# Fitting a minibinder to an invasion associated locus B family protein

A surface that mixes charged, polar and greasy side chains poses a chemical problem: a binder must cover the nonpolar patches while giving nearby polar groups a partner or access to water. Here that surface is a set of strands and acidic loops on an invasion associated locus B family protein from Alphaproteobacteria, and the binder is a 63-residue helical minibinder.

Target sequence: MRRQYYGLIHAGIVGLLWSLPAQAQEMTWQQRDSEGMIFLAYEVPETSDQVLVLTCDTKSRQFALHYQDDRDRVHDGMKADVVFASEAGQKSLEMLAEKQELGDQVILRAETPLDAPMRAVLNGTQLRVTLSDATENIPLAAAQSGVTALAAGCGVD

Starting binder: SEELKKALRRLYNQLRDAIAKGDRKAHEAAKAEFLAVKEEYGGYDLSEEVKLFFYNIDRYAAQ

In silico complex, binder last:
Amino acid sequence: MRRQYYGLIHAGIVGLLWSLPAQAQEMTWQQRDSEGMIFLAYEVPETSDQVLVLTCDTKSRQFALHYQDDRDRVHDGMKADVVFASEAGQKSLEMLAEKQELGDQVILRAETPLDAPMRAVLNGTQLRVTLSDATENIPLAAAQSGVTALAAGCGVD
Amino acid sequence: SEELKKALRRLYNQLRDAIAKGDRKAHEAAKAEFLAVKEEYGGYDLSEEVKLFFYNIDRYAAQ
């Protein structure tokens, strides 16, 4: 990528600036409420790059996790155990890989009660997601308002 | 339904293509059609899969 530089007004634009890449596609937590569902996603906004989407159907109180592993080890119809862990606990979930009709991604999905152990995992500061021999770390600090919303909508005891 | 999912997939692709090309006119047209579909189905008991379609398309329509 060519360096760009921004100059002074009076001399015209002196135009070689250090362009930061348009912020190297940082993952952020985004909450959206739509159609009676709460979506809490760890994603690059406005792209297909989503790592983890947590959903709550507030009418049924059904909670689900959708995990996208970006390696070639997950194929449509595969079942895999995925461990979700933080300093406050862990849960192993059997997830089913499903090819998505929007885009070409294969996403691991599981439904589980948003019970006290599951809520404890999400209330940590770092979420470790382990599939096979690989672990992905997801910071949780920015997720906490969304986790609170999920617990209010779909929490069970 | 399958017909709704086909329409949503088409709108998804139209929004994606418009963003990639920087075609604001095409983006606004696809956004308007998506919002009309969303309004039409706003009272229905939709499956999670369809709700995820709406969610994911809305991320592109908001640009």

Nothing is measured in the lab: all structures are computed, and each effect is judged from the predicted interface. Each round mutates the reference, meaning the best design so far.

1. With R59F, the binder appears to bind the target about as tightly in the prediction. On helix 3, R59 forms a salt bridge with target E43 and hydrogen bonds to the backbone of target V44 and T47, but lies near the target's positive R32. Phenylalanine instead rests against target R32, E43, E46 and T47. New packing and relief from repulsion may offset the lost polar bonds. The start remains the reference.

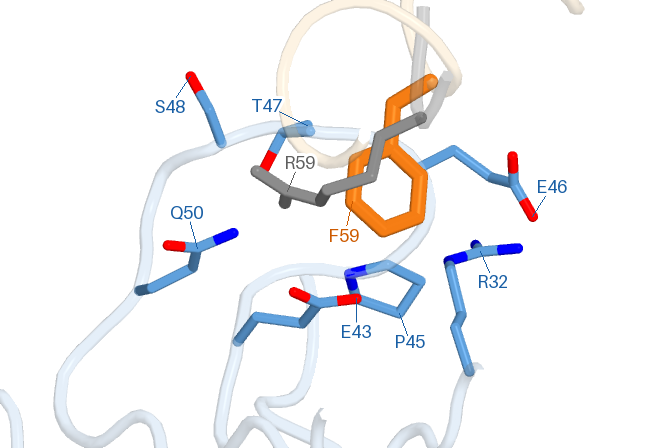
R59F beside target R32, E43, E46 and T47, with the old side chain gray, the new one orange and target residues blue. Each close-up shows one of several predicted models, with close polar atoms joined by dashes; the text counts only contacts that most of the models share.

2. Predicted binding after K5Y is tentatively reduced. K5, on helix 1, pairs with the carboxylate of target E101. Tyrosine lacks the positive charge, a possible cause, although the variant cannot be placed reliably on the target. K5 stays.

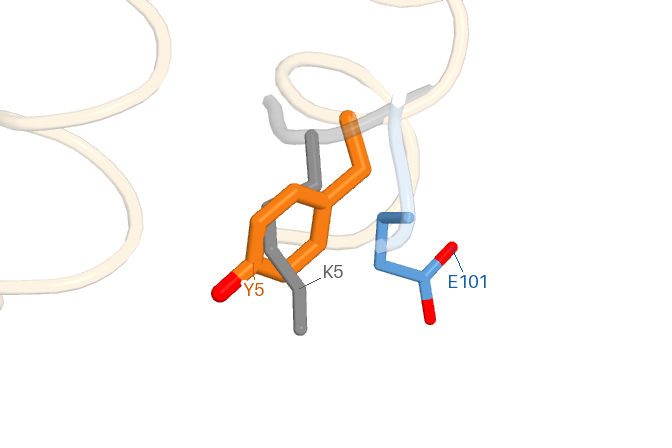
K5Y and target E101.

3. For the Y12I variant, modelled binding probably deteriorates. Y12, on helix 1, lies against target L102. The shorter, branched isoleucine may not reach that loop, but its position is too uncertain to tell. The reference keeps Y12.

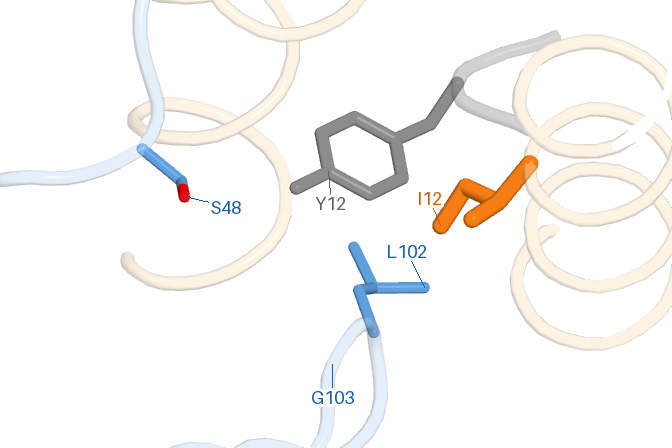
Y12I with target S48, L102 and G103.

4. With L52T, the binder is predicted to hold the target less tightly. L52 extends from helix 3 onto F39 and H66 in the target's strands. No dependable arrangement emerges for the variant; a smaller, more polar threonine plausibly covers those rings poorly. The mutation is dropped.

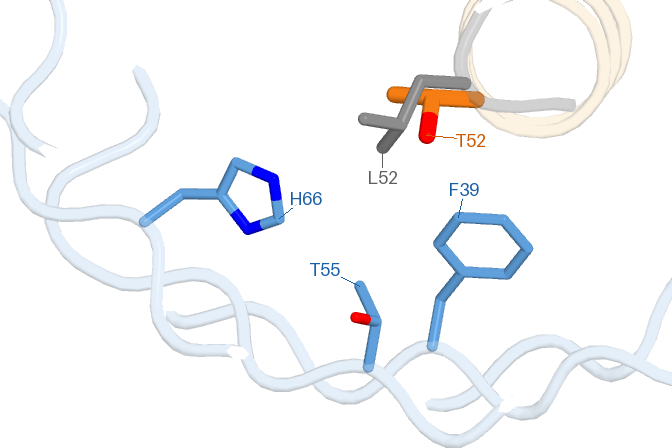
L52T with target F39, T55 and H66.

5. Binding after K5N is tentatively computed to be weaker. Like tyrosine, asparagine cannot form lysine's salt bridge with target E101, and again the complex is uncertain. Two dissimilar neutral replacements suggest that positive charge helps here, and K5 is retained.

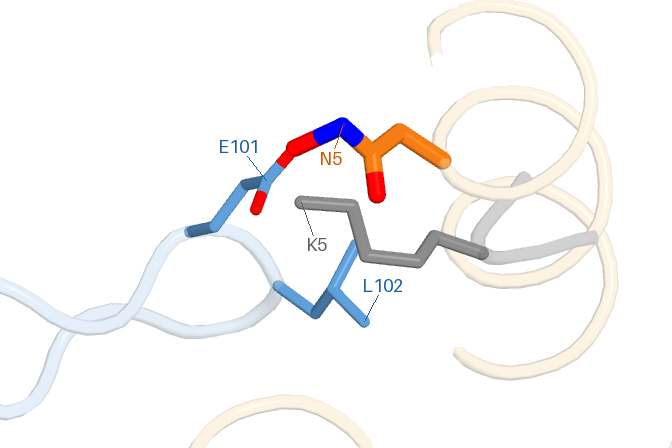
K5N with target E101 and L102.

6. For the F53L variant, predicted binding probably improves. Both side chains reach from helix 3 to target E101 and L102, so leucine may simply fit this loop better than a rigid ring. The gain comes despite two lost hydrogen bonds, from binder Y55 to target E43 and from binder R59 to the backbone of target V44. This variant becomes the reference.

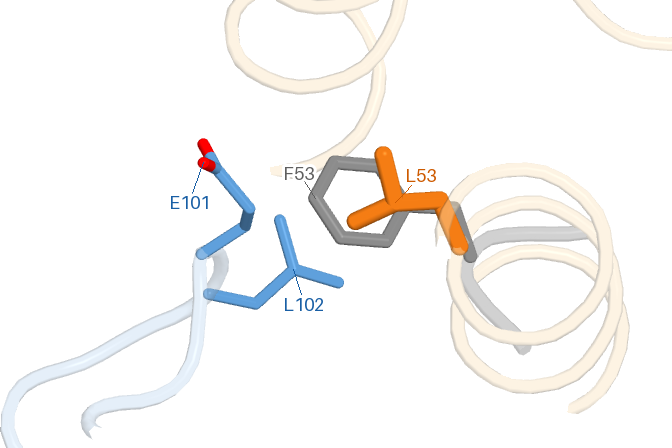
F53L with target E101 and L102.

7. With L52Y and R59Y together, the modelled binder appears to bind far less tightly. In the reference, L52 touches target F39 and R59 pairs with target E43; the tyrosines' contacts cannot be established. Since position 59 tolerates a ring in round 1, crowding at 52 is a reasonable suspicion, but neither mutation is tested alone. Both are discarded.

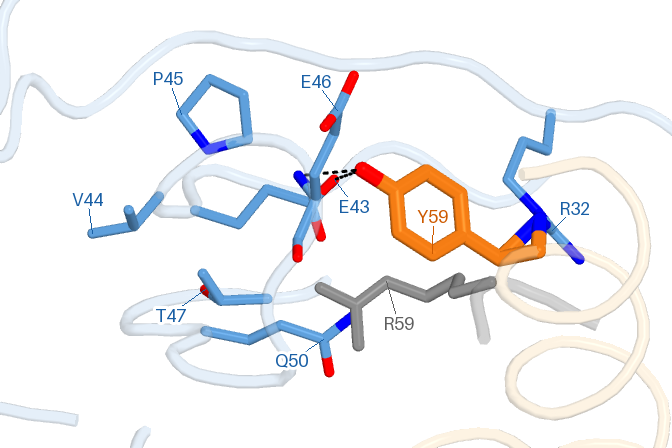
R59Y with target R32, E43, T47 and Q50.

8. Expected binding after K5L and Q63K is, tentatively, much reduced. In this reference K5 only grazes target E101, while the binder's terminal Q63 lies against target E46 and hydrogen bonds to its backbone. Lysine might seem a good partner for that glutamate, but the variant has no trustworthy placement, and the loss cannot be assigned to either mutation. Neither is kept.

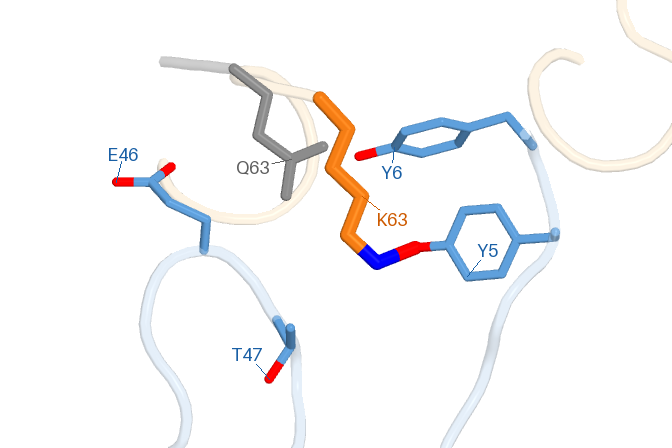
Q63K with target Y5, Y6, E46 and T47.

9. For the E49M variant, computed binding probably weakens. E49, on helix 3, sits near the equally negative target E101, which methionine scarcely reaches. Removing that repulsion looks helpful, so the contacts do not explain the result. E49 stays.

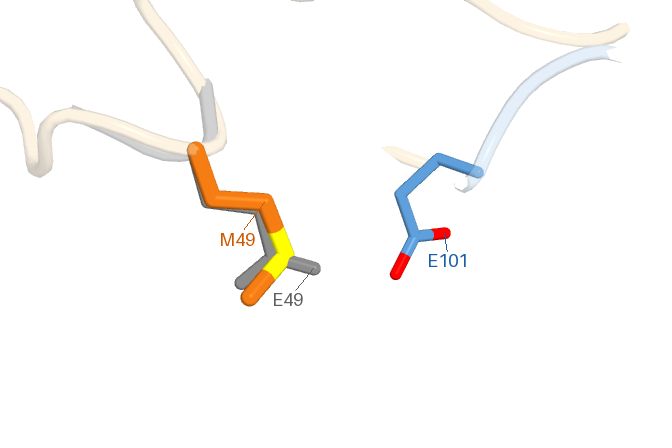
E49M and target E101.

10. With E48F, the binder appears to grip the target less tightly in the model. E48, on helix 3, touches target M37 and forms a salt bridge with target R109, though the target's acidic E111 is close. Phenylalanine packs against target M37, T55, H66 and R109, but binder K51 loses its bond to the backbone of target E35, and binder L52 loses contact with target F39. The ring seems not to repay the lost charge pair and disturbed neighbours, and E48 is retained.

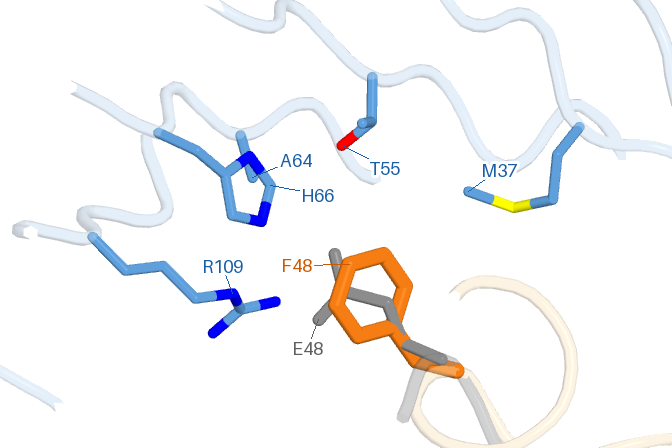
E48F with target M37, T55, H66 and R109.

11. Predicted binding after L53M is tentatively improved. Methionine keeps leucine's contacts with target E101 and L102. Around it, binder K5 regains its salt bridge with target E101, and binder E49 now packs against the same residue. A flexible, unbranched side chain may let the loop settle more snugly against both helices. The reference now carries M53.

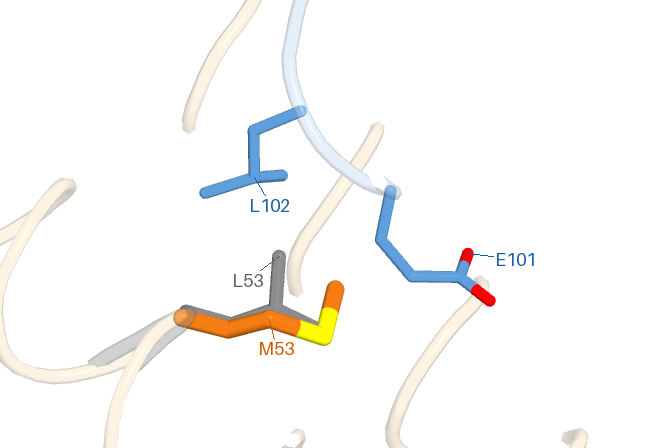
L53M with target E101 and L102.

12. For the variant with R59N and Y60V, modelled binding probably improves greatly. Both sit late in helix 3. Where R59 pairs with target E43 but faces the like charge of target R32, neutral N59 hydrogen bonds to both, keeps the bond to the backbone of target T47, and touches target E46. V60 gives up tyrosine's bond to the backbone of target S48 and only brushes that loop. Elsewhere, binder Y12 and E48 gain hydrogen bonds to target S48 and T55 respectively, binder R9 packs against target E101, and binder Y55 loses a bond to target Q50. An amide that both donates and accepts hydrogen bonds seems well suited to neighbouring opposite charges, but the credit belongs to the two mutations jointly. Both enter the reference.

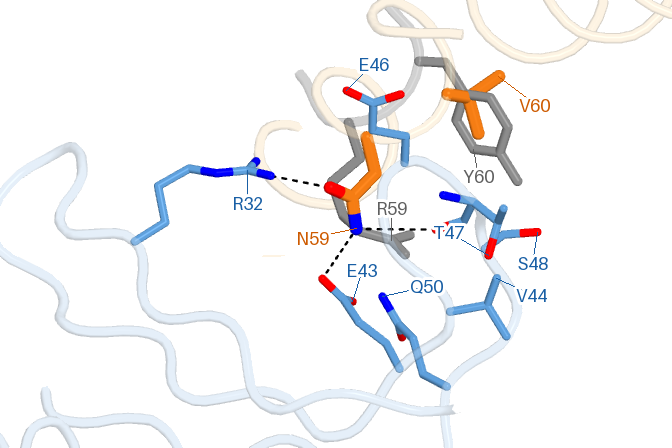
R59N and Y60V with target R32, E43, E46, T47 and S48.

13. With G42A, the binder is predicted to bind about as tightly. In this binder loop, glycine and alanine alike barely reach target E35. The salt bridge from binder K5 to target E101 disappears without evident cost, a caution against explaining that lysine's value by one bond. The reference is unchanged.

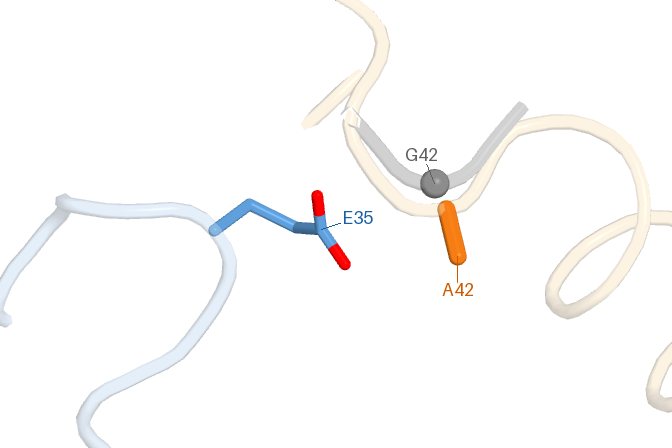
G42A and target E35.

14. Computed binding after L52R and Q63M is, tentatively, far weaker. In the reference, L52 covers target F39 and H66, while Q63 only skims target E46 and T47. The variant's contacts are unresolved. A long, charged side chain on the aromatic patch is the likelier problem, in line with the other losses involving position 52, but the pairing prevents proof. Neither mutation is carried forward.

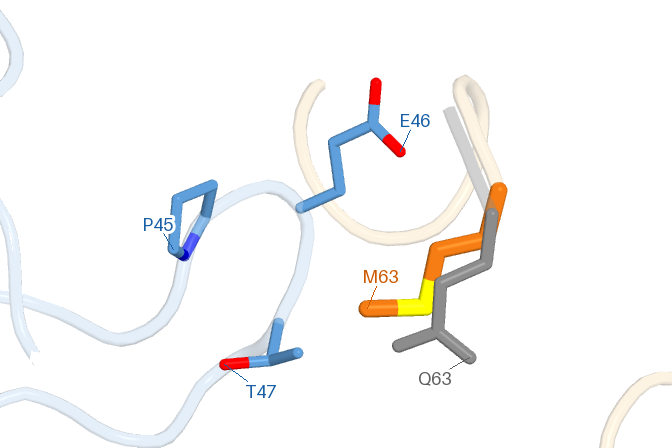
Q63M with target P45, E46 and T47, the variant laid onto the earlier design's pose.

15. For the A62L variant, predicted binding probably deteriorates. At the end of helix 3, both alanine and leucine touch target E46, but in the variant binder Y55 no longer packs against target E43. The extra bulk finds no new partner and may nudge the helix. A62 stays.

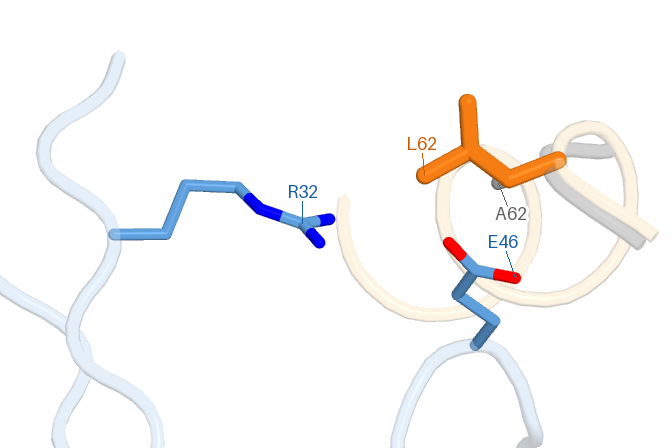
A62L with target R32 and E46.

16. With R16M, the modelled binder appears to bind about as tightly. R16, on helix 1, has no consistent target partner, and methionine just brushes target S48. Binder V60 gains packing against target T47 and S48, while binder Y12 loses its hydrogen bond to target S48 and binder K51 its salt bridge with target D57. These changes may cancel out, and the reference stands.

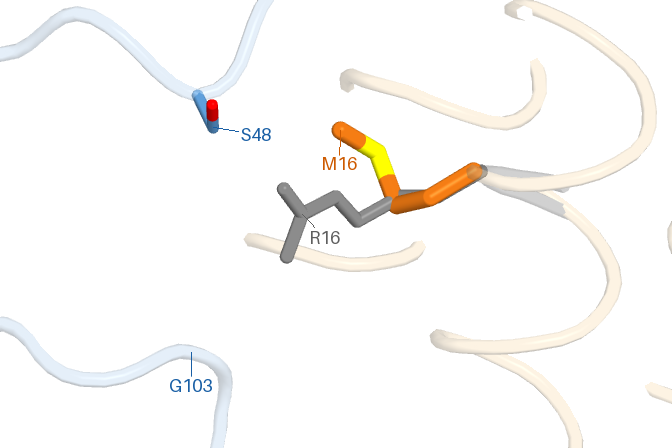
R16M with target S48 and G103.

The best design overall is that of round 12. It differs from the start by F53M, R59N and Y60V, ranks far above it, and has a confidently predicted interface.

Final binder: SEELKKALRRLYNQLRDAIAKGDRKAHEAAKAEFLAVKEEYGGYDLSEEVKLMFYNIDNVAAQ

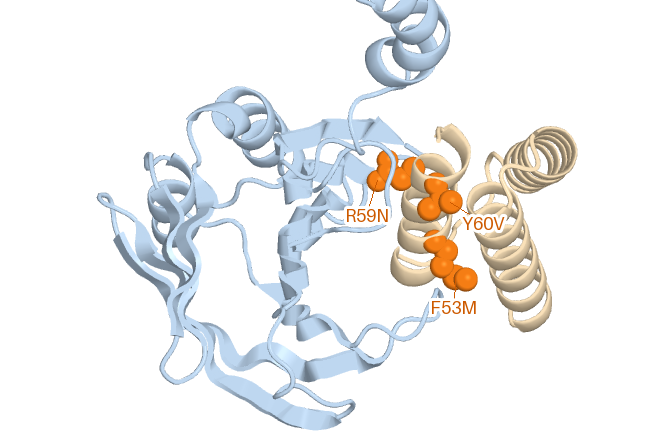
The whole final complex, with the target pale blue, the binder pale orange and the side chains changed by F53M, R59N and Y60V as orange spheres.

The predictions favor an interface carried by binder helix 3. Against the target's strands, they favor a medium-sized nonpolar L52 on target F39 and H66, and an acidic E48 opposite target R109. Binder K51 pairs with target D57, and binder Y55 spans target R32, F39, A41 and E43, though neither is varied here. At the target's E101 and L102 loop, flexible methionine is preferred at binder position 53, ahead of leucine and then phenylalanine, supported by the binder's positive K5, aromatic Y12 and acidic E49. Near target R32 and E43, the favored combination is the binder's neutral amide N59 together with a compact V60.

The predictions disfavor replacing binder L52, removing the charges at binder positions 5, 48 or 49, and enlarging binder A62 to leucine. On this surface, they tend to reward matched shape and polarity over added hydrophobic bulk.